A phenylalanine on one of the target's helices lay against two helices of the starting binder, with acidic side chains nearby and a set of strands off to one side. The target was a type II toxin-antitoxin system HicB family antitoxin from Acaryochloris, possibly a single domain of it, and the binder was a 94-residue helical miniprotein. All structures and binding effects described here were computed, not measured.

Target sequence: MLSYKGYSAKLEVDEESGMIGGMVLDMKGTIHFEGTTVAEATQAFYDSVDDYLAFCAELGREPEKQYSGNFSTRTTSELHRLAILQAQNIGISLNGYVESLIAKDTKDLQKKISSS

Starting binder: SMSRAEILRRARRQGRRILRMFEEGLEEGVEGMEEAIAFLRELMRRLRESEDLAAVADEFAPRLIELARKYPDSLVPFLAQLYPMIRAVERAAQ

Modelled complex:
């Protein structure tokens, strides 16, 4: 799994062409990249993301975000109640409480992604 | 560095993939898609006929931006796929 500037891609081998590459994930109008080696394909991915961002900037439009920050979840009535009460107890919104838990739990993952 | 023949093979492969997606957009009634298809077909023809691939890419990059501005809500998601292809040709041909 490749990651660059908030975009992701999976490297695959195309047996017909002999190329290594793939598509930038989770975008409408998926952008393809390829190379003859892993290193070339990785650089092609970086270049494709940079070109997409430059295209958006030239047009004055916001890049398509891979993740909006909005999602839904389903949990038990008891956990829902406890989350509301705990958010109230610490003086933040329910959304803020959930966000803080995700940020705390994913701290080590973020360090791994930033260092690669 | 990459040969002209290899640049054209990659550009043709990418162009055919993108053309398929544009044709699907045309069938769905996406505004401006006839112009986008014509643009892509002309680009691919010019790349095959020209000795100077970088010059073709330099000509077509600003023309792609103009087309995107003409149909910004309908075509931008589709043309965003083509811009990296044009830039990749330019980089490889330099």
């Amino acid at each position: 799994m490749l990651s660059y500037k908030g975009y992701s891609a999976k490297l695959e081998v195309d047996e017909e062409s002999g190329m290594i590459g793939g598509m930038v994930l989770d975008m409408k109008g998926t952008i393809h990249f390829e190379g003859t080696t892993v290193a070339e394909a990785t650089q092609a991915f970086y270049d494709s993301v940079d070109d997409y961002l430059a295209f958006c900037a030239e047009l004055g439009r916001e890049p398509e975000k891979q993740y909006s920050g909005n999602f839904s979840t389903r949990t038990t009535s008891e956990l829902h109640r406890l989350a509301i009460l705990q958010a109230q107890n610490i003086g933040i919104s329910l959304n803020g409480y959930v966000e803080s838990l995700i940020a705390k739990d994913t701290k080590d993952l973020q360090k791994k992604i930033s260092s690669s | 560095s990459m040969s002209r023949a290899e640049i054209l093979r990659r550009a043709r492969r990418q162009g055919r993939r993108i053309l398929r997606m544009f044709e699907e957009g045309l069938e769905e009634g996406v505004e401006g898609m006839e112009e986008a298809i014509a643009f892509l077909r002309e680009l691919m023809r010019r790349l095959r006929e020209s000795e100077d691939l970088a010059a073709v890419a330099d000509e077509f990059a600003p023309r792609l931006i103009e087309l995107a501005r003409k149909y910004p809500d309908s075509l931008v998601p589709f043309l965003a796929q083509l811009y990296p292809m044009i830039r990749a040709v330019e980089r490889a041909a330099q």

That phenylalanine, F55, touched I65 and A68 on binder helix 3 and A80 and Y83 on helix 4. Binder helix 1 reached the target's strands at M19, H32 and E34. Each candidate below was made from the best design so far, and every replacement refers to the binder.

## Candidate 1: R10L+Q81L

Binder R10 had rested on target M19 and formed a salt bridge with E40, while binder Q81 touched target T30. Turning both into leucine brought a large predicted loss. L10 shifted to target E34, and L81 lay against target G29 and T30. The missing salt bridge was a plausible cause, though binder Q14 also lost its hydrogen bond to target H32.

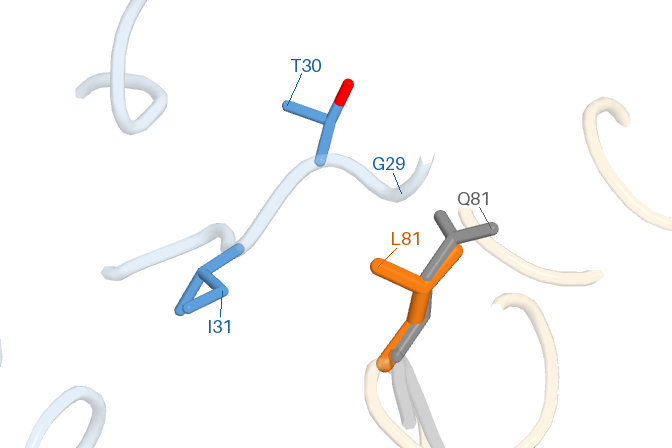
Q81L beside target G29, T30 and I31, with the old side chain in gray, the new one in orange and target residues in blue. In every panel, a dashed line is a polar contact in that particular model; only those that persist from model to model count as bonds in the text.

## Candidate 2: M21V+I65P+R87E

In the binder, M21 had grazed target T30, I65 had met target F55 and E58, and R87 had leaned on target D51. Predicted binding was much weaker. V21 made no lasting contact. P65 kept its neighbors, but proline can distort a helix, and E87 put a negative charge beside the acidic D51. Either could have been costly.

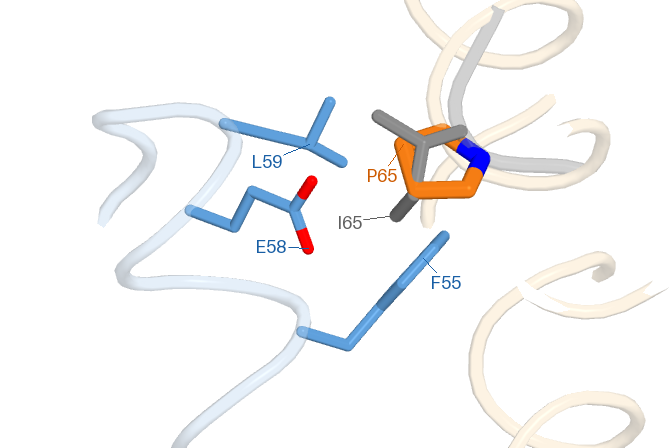
I65P next to target F55, E58 and L59.

## Candidate 3: D73S+Y83F

Binder D73 had paired with target R61, and binder Y83 had lain across target D51 and F55. The candidate was predicted to bind more weakly. F83 preserved both contacts while S73 let go of the target, making the broken salt bridge the likelier explanation.

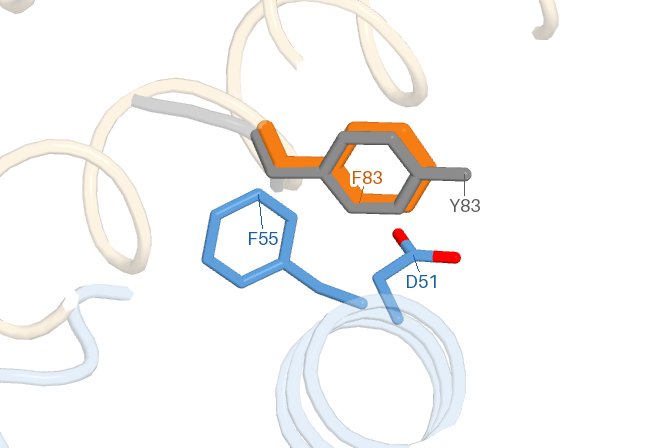
Y83F beside target D51 and F55.

## Candidate 4: I65V+A68V+L79Q

These positions surrounded target F55: binder I65 also reached target E58, A68 also reached target L59, and L79 made only glancing contact. The combination was expected to hurt badly. V68 kept its partners, but V65 lost target E58, as did the salt bridge from binder R69. Q79 brought a polar amide against target Y52 and F55, perhaps a poor match for those rings.

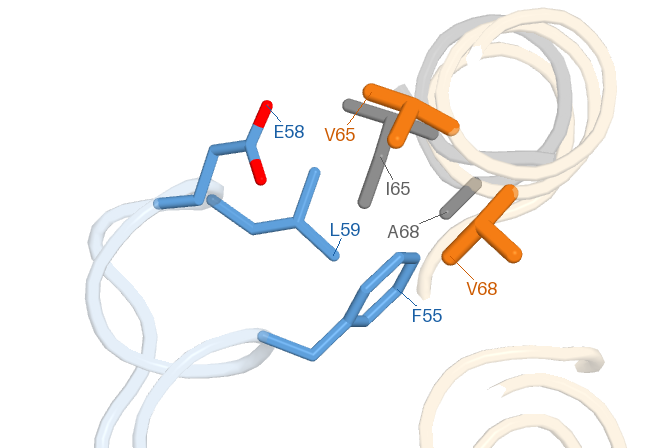
I65V+A68V against target F55, E58 and L59.

## Candidate 5: M21E+P84V

Binder M21 had only brushed target T30, while P84, within helix 4, sat against target I31, S48 and D51. The pair gave a predicted gain and became the best design so far. E21 hydrogen-bonded to T30 and V84 kept the proline's contacts, although binder Q14 lost hold of target H32. The new bond, a more regular helix without proline, or both may have helped.

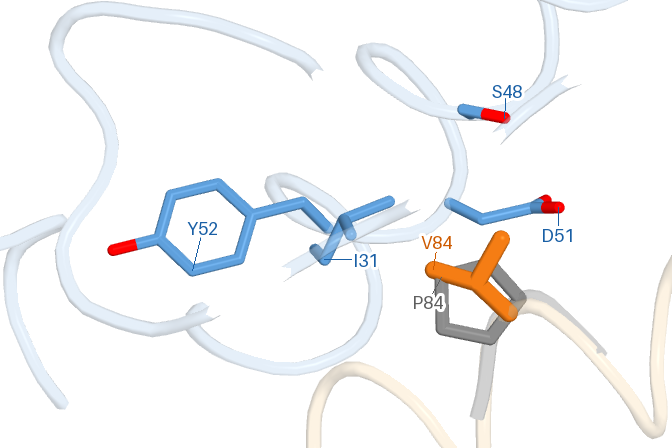
P84V among target I31, S48, D51 and Y52.

## Candidate 6: E21H+V84Y+R87H

Binder E21 had bonded to target T30, V84 had touched target I31, S48 and D51, and R87 had formed a salt bridge with D51. Predicted binding stayed about the same, and the replacements were not kept. Both histidines made scant contact, while Y84 left I31 and added target F33 and D47. Its broad ring, along with new hydrogen bonds to the backbone of target H32, may have offset the losses.

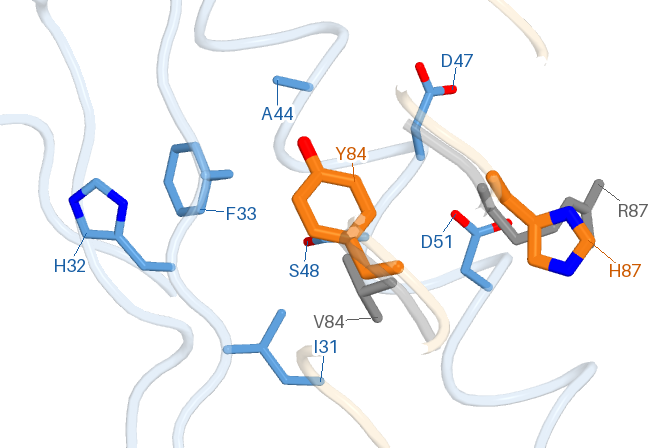
V84Y+R87H near target I31, F33, D47, S48 and D51.

## Candidate 7: P77R+Q81A

Binder P77 had skimmed target K28 and G29, and Q81 had rested on target T30 and I31. The prediction was essentially unchanged, so neither replacement was carried forward. R77 settled against K28, while the short A81 hardly reached its neighbors. A gain and a loss may have cancelled, or neither may have mattered much.

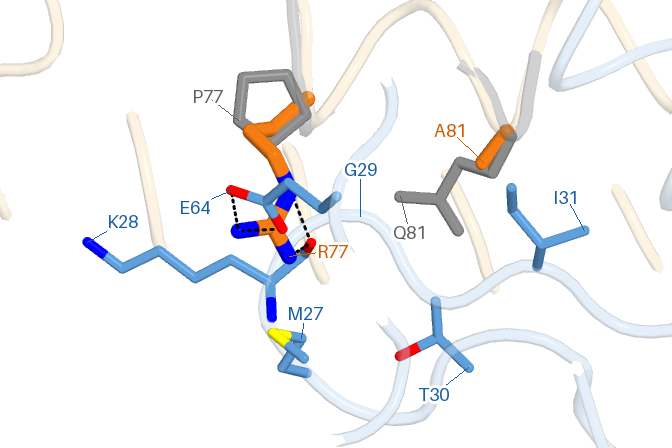
P77R+Q81A with target K28, G29, T30, I31 and E64.

## Candidate 8: R13Y+L79K+V84I

Binder R13 had touched target S17 and paired with E34. L79 had grazed target F55, and V84 had met target I31, S48 and D51. The result was a predicted loss. Y13 traded the salt bridge for a hydrogen bond to target D14, K79 lay on F55, and I84 lost D51. Binder D73 also stopped pairing with target R61, so poorer charge matching was one possible cause.

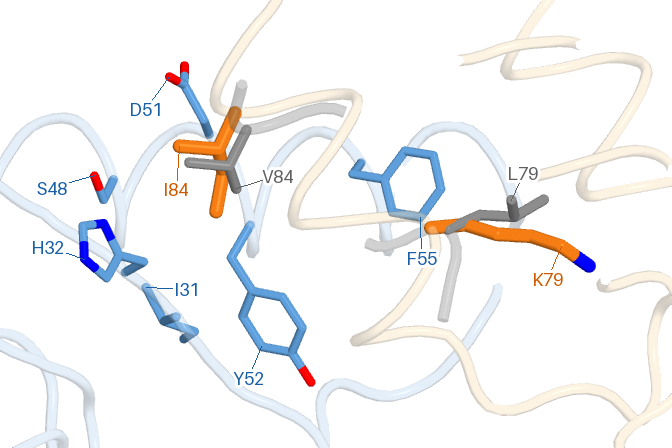
L79K+V84I near target I31, S48, D51 and F55.

## Candidate 9: R17S+R91H

Binder R17 had lain against target H32, and R91 had formed salt bridges with target D47 and D51. Without these arginines, predicted binding was weaker. The serine made no stable contact, and H91 offered only a hydrogen bond to D51. A shorter, mostly neutral histidine probably suited this acidic patch less well, though the lost H32 contact could also have counted.

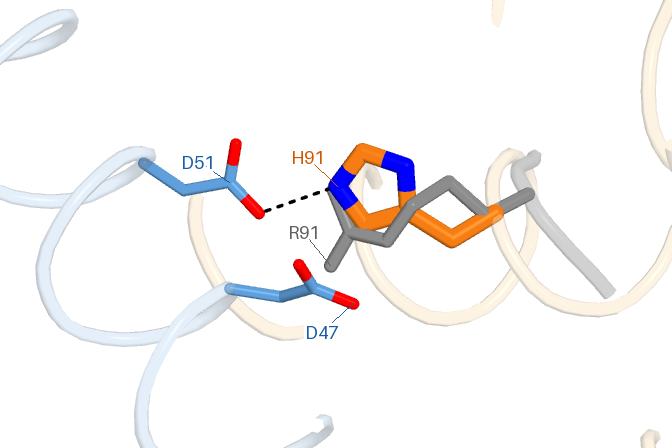
R91H facing target D47 and D51.

## Candidate 10: E21S+L79R

Binder E21 had hydrogen-bonded to target T30, and L79 had sat at the fringe of target F55. This pair was expected to hurt. S21 scarcely reached T30, while R79 pressed against F55. Serine was probably too short to keep the bond, and arginine placed a charge by an aromatic patch without gaining an acidic partner on the target.

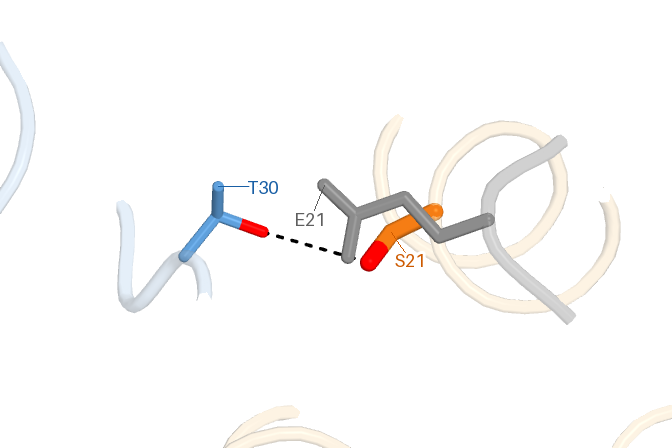
E21S beside target T30.

## Candidate 11: L79R+Q81R

Binder L79 had lightly touched target F55, while Q81 had sat on target T30 and I31. The double arginine was predicted to bind more weakly. R79 again met F55, R81 swung over to target M23, and binder E21 lost its bond to T30. Both R79 and that missing bond were shared with the previous candidate, so their effects could not be separated.

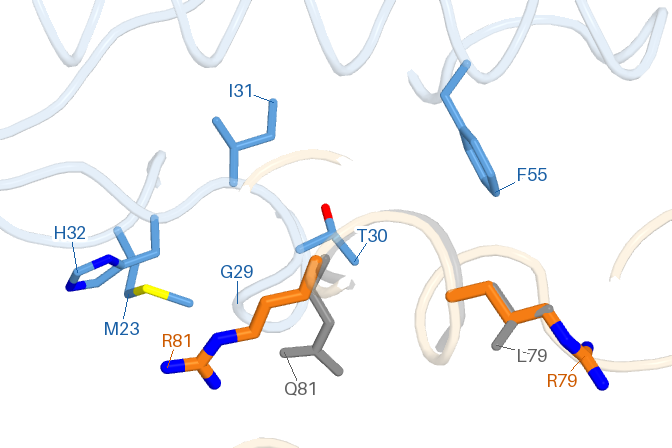
L79R+Q81R with target M23, T30, I31 and F55.

## Candidate 12: R48E+D58R+P77R

Binder R48 on helix 2 and D58 on helix 3 had made no lasting target contact, and P77 had only brushed target K28 and G29. Predicted binding was stronger, and all three replacements entered the best design so far.

Binder E48 and R58 stayed off the interface, while R77 lay along target K28, G29 and E64, and binder Q14 regained target H32. Arginine's reach toward these loops and the removal of a helical proline were plausible benefits. Still, P77R had brought no predicted gain alongside Q81A, and the other two replacements may have contributed indirectly.

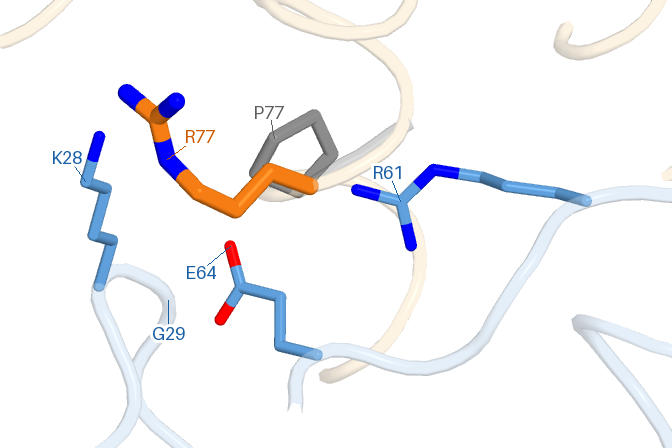
P77R among target K28, G29, R61 and E64.

## Candidate 13: A80L+Y83H+R87N

On helix 4, A80 had nestled against target Y52 and F55, Y83 against target D51 and F55, and R87 against D51. The trio produced a predicted loss. L80 spread to target G29 and I31, and H83 and N87 both hydrogen-bonded to D51. However, binder E21 lost its bond to target T30 and binder D73 its salt bridge to target R61, suggesting that the new contacts had shifted the fit.

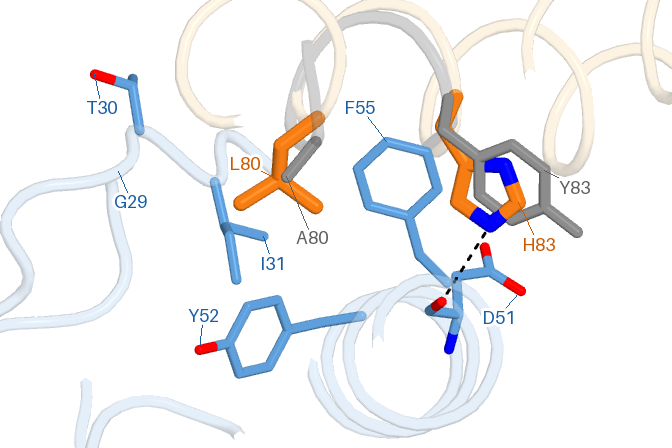
A80L+Y83H near target G29, I31, D51, Y52 and F55.

## Candidate 14: R10Q+A80M+R87D

Binder R10 had engaged target M19 and E40, A80 had touched target Y52 and F55, and R87 had met target D51. Predicted binding fell sharply. Q10 lost the salt bridge, M80 extended to target T30 as binder E21 left it, and D87 sat near the like-charged D51. Losing R10 and making position 87 acidic had each accompanied a large predicted loss before, so both were suspects.

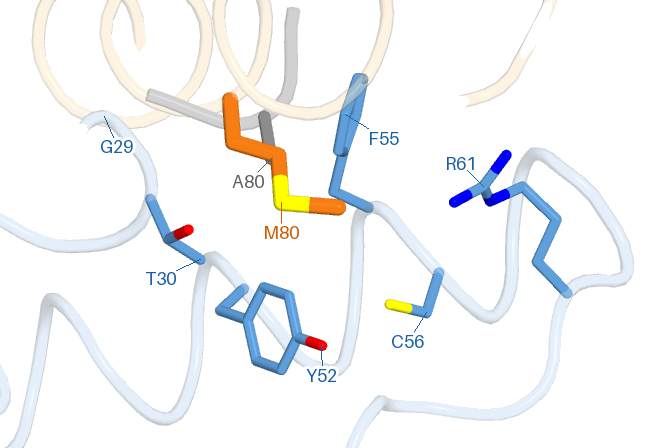
A80M beside target G29, T30, Y52 and F55.

## Candidate 15: E21M+D73E+L75V

Binder E21 had bonded to target T30 and D73 had paired with target R61, while L75 had no regular partner on the target. The changes were expected to hurt. M21 touched target G29 instead, E73 only grazed target R61 and E62, and V75 remained out of contact. Keeping the negative charge did not preserve the salt bridge, which suggested that length mattered at position 73.

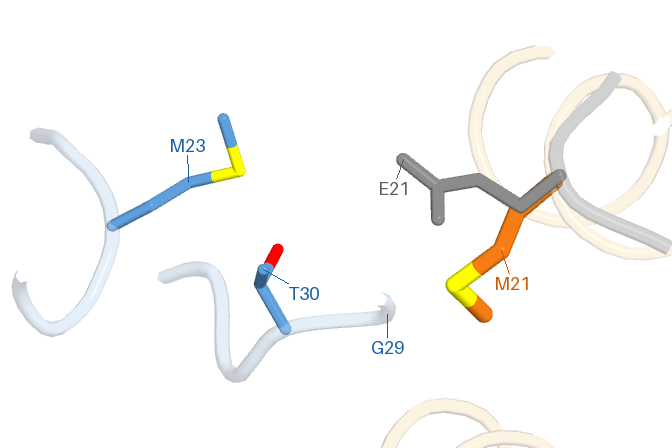
E21M near target M23, G29 and T30.

## Candidate 16: R13N+E21Y+D73N

Binder R13 and D73 had formed salt bridges with target E34 and R61, respectively, and E21 had bonded to target T30. This candidate was predicted to bind more weakly. N13 made little contact, Y21 lay on target M23 and G29, and N73 held R61 through a hydrogen bond. The neutral side chains apparently did not make up for the charged ones.

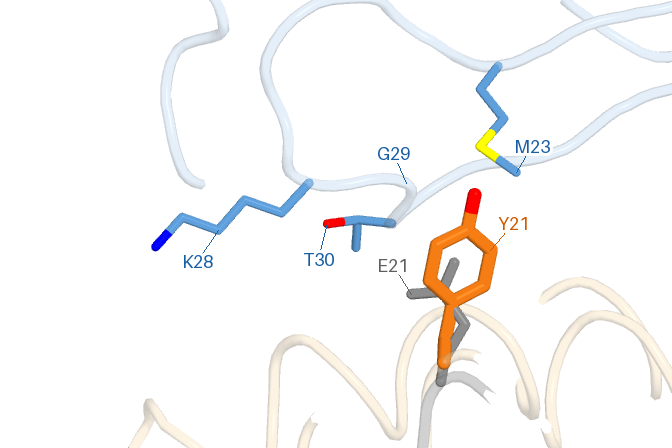
E21Y with target M23, K28, G29 and T30.

## Candidate 17: R17D+E21K

On helix 1, R17 had rested on target H32 and E21 had bonded to target T30. Reversing both charges led to a predicted loss. D17 lost contact, and K21 only skimmed target M23 and T30. Binder Q14 and Q81 shed hydrogen bonds too, so the damage may have spread through the polar network along the target's strands.

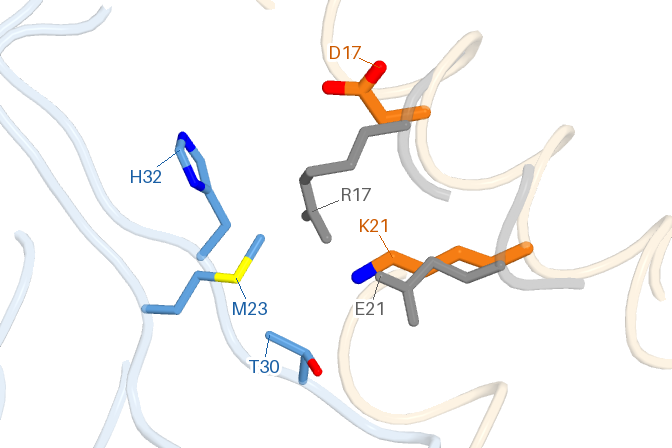
R17D+E21K facing target M23, T30 and H32.

## Candidate 18: L79K+Q81E+R87V

Binder L79 had brushed target F55, Q81 had bonded to target T30 and touched I31, and R87 had leaned on target D51. Predicted binding was far weaker. K79 stayed marginal, V87 still touched D51, and E81 added a hydrogen bond to target H32, while binder Q14 lost its bonds to target H32 and E34. Removing positive charge near D51 may have hurt, but the contacts did not clearly explain so large a drop.

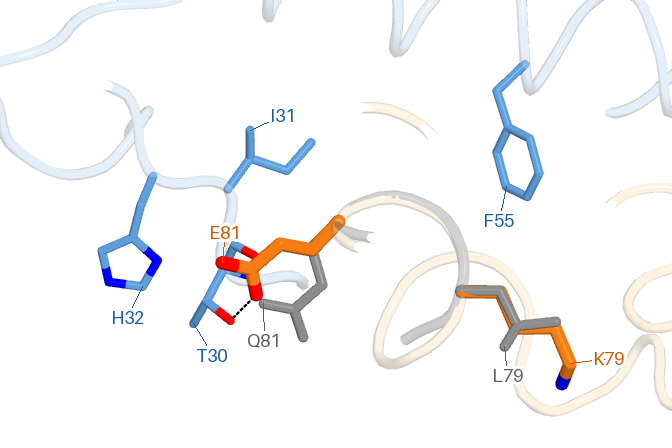
L79K+Q81E with target T30, I31, H32 and F55.

## Candidate 19: A80Q+Y83F

Binder A80 had touched target Y52 and F55, and Y83 had covered target D51 and F55. There was no clear predicted change, and the pair was not kept. Both positions held those contacts. Q80 also reached target G29 and bonded to the backbone of T30, while binder Q81 lost its own bond to T30, possibly an even trade. The tyrosine hydroxyl seemed dispensable in this setting.

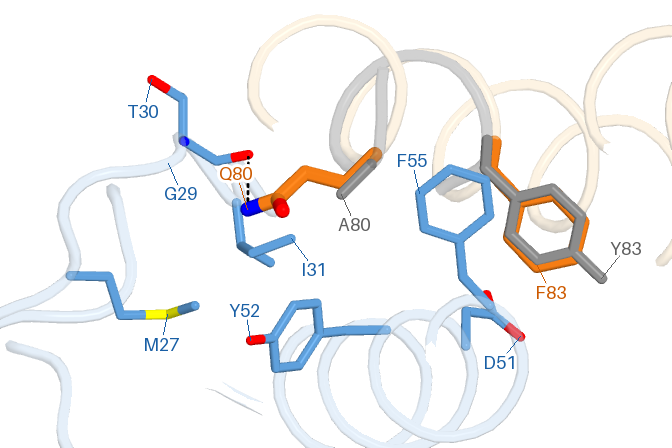
A80Q+Y83F near target G29, T30, D51, Y52 and F55.

## The final design and what the target favored

The best design overall was candidate 12, carrying M21E+R48E+D58R+P77R+P84V. It was predicted to bind more tightly than the start, and its interface was modelled with confidence.

Final binder: SMSRAEILRRARRQGRRILREFEEGLEEGVEGMEEAIAFLRELMRRLEESEDLAAVAREFAPRLIELARKYPDSLVRFLAQLYVMIRAVERAAQ

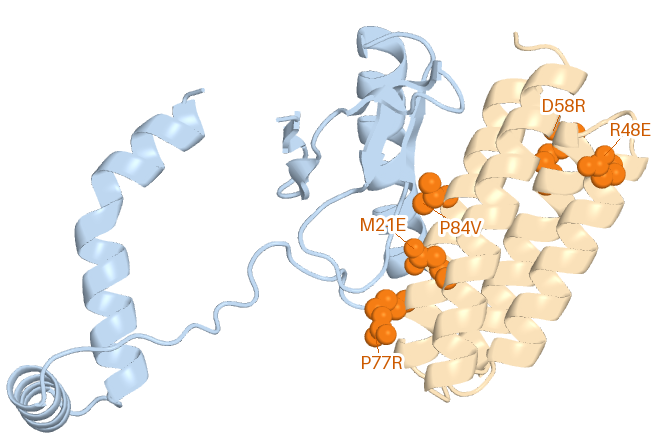
The final complex, with the target in pale blue, the binder in pale orange and side chains that differ from the start as orange spheres.

Because replacements always came in groups, the lessons for single positions remained inferences. The predictions favored a largely nonpolar cover for target Y52, F55 and L59, supplied by binder I65, A68, V76, A80 and an aromatic ring at 83. Both improving candidates removed a proline from helix 4, leaving valine at 84 against target I31 and a long arginine at 77 along the target's loops.

Around that core, the predictions favored matched charges: binder arginines at 10, 13 and 69 for target E40, E34 and E58, arginines at 87 and 91 by the acidic patch of target D47 and D51, and aspartate at 73 for target R61. They also favored hydrogen-bonding side chains, with binder E21 and Q81 at target T30, and binder Q14, flanked by R17, at target H32.

The choices to avoid, on these predictions, were an acid at binder position 87, proline at 65, polar or charged residues at 79, bulky nonpolar ones at 80, and replacements that gave up the salt bridges at 10, 13, 73 or 91.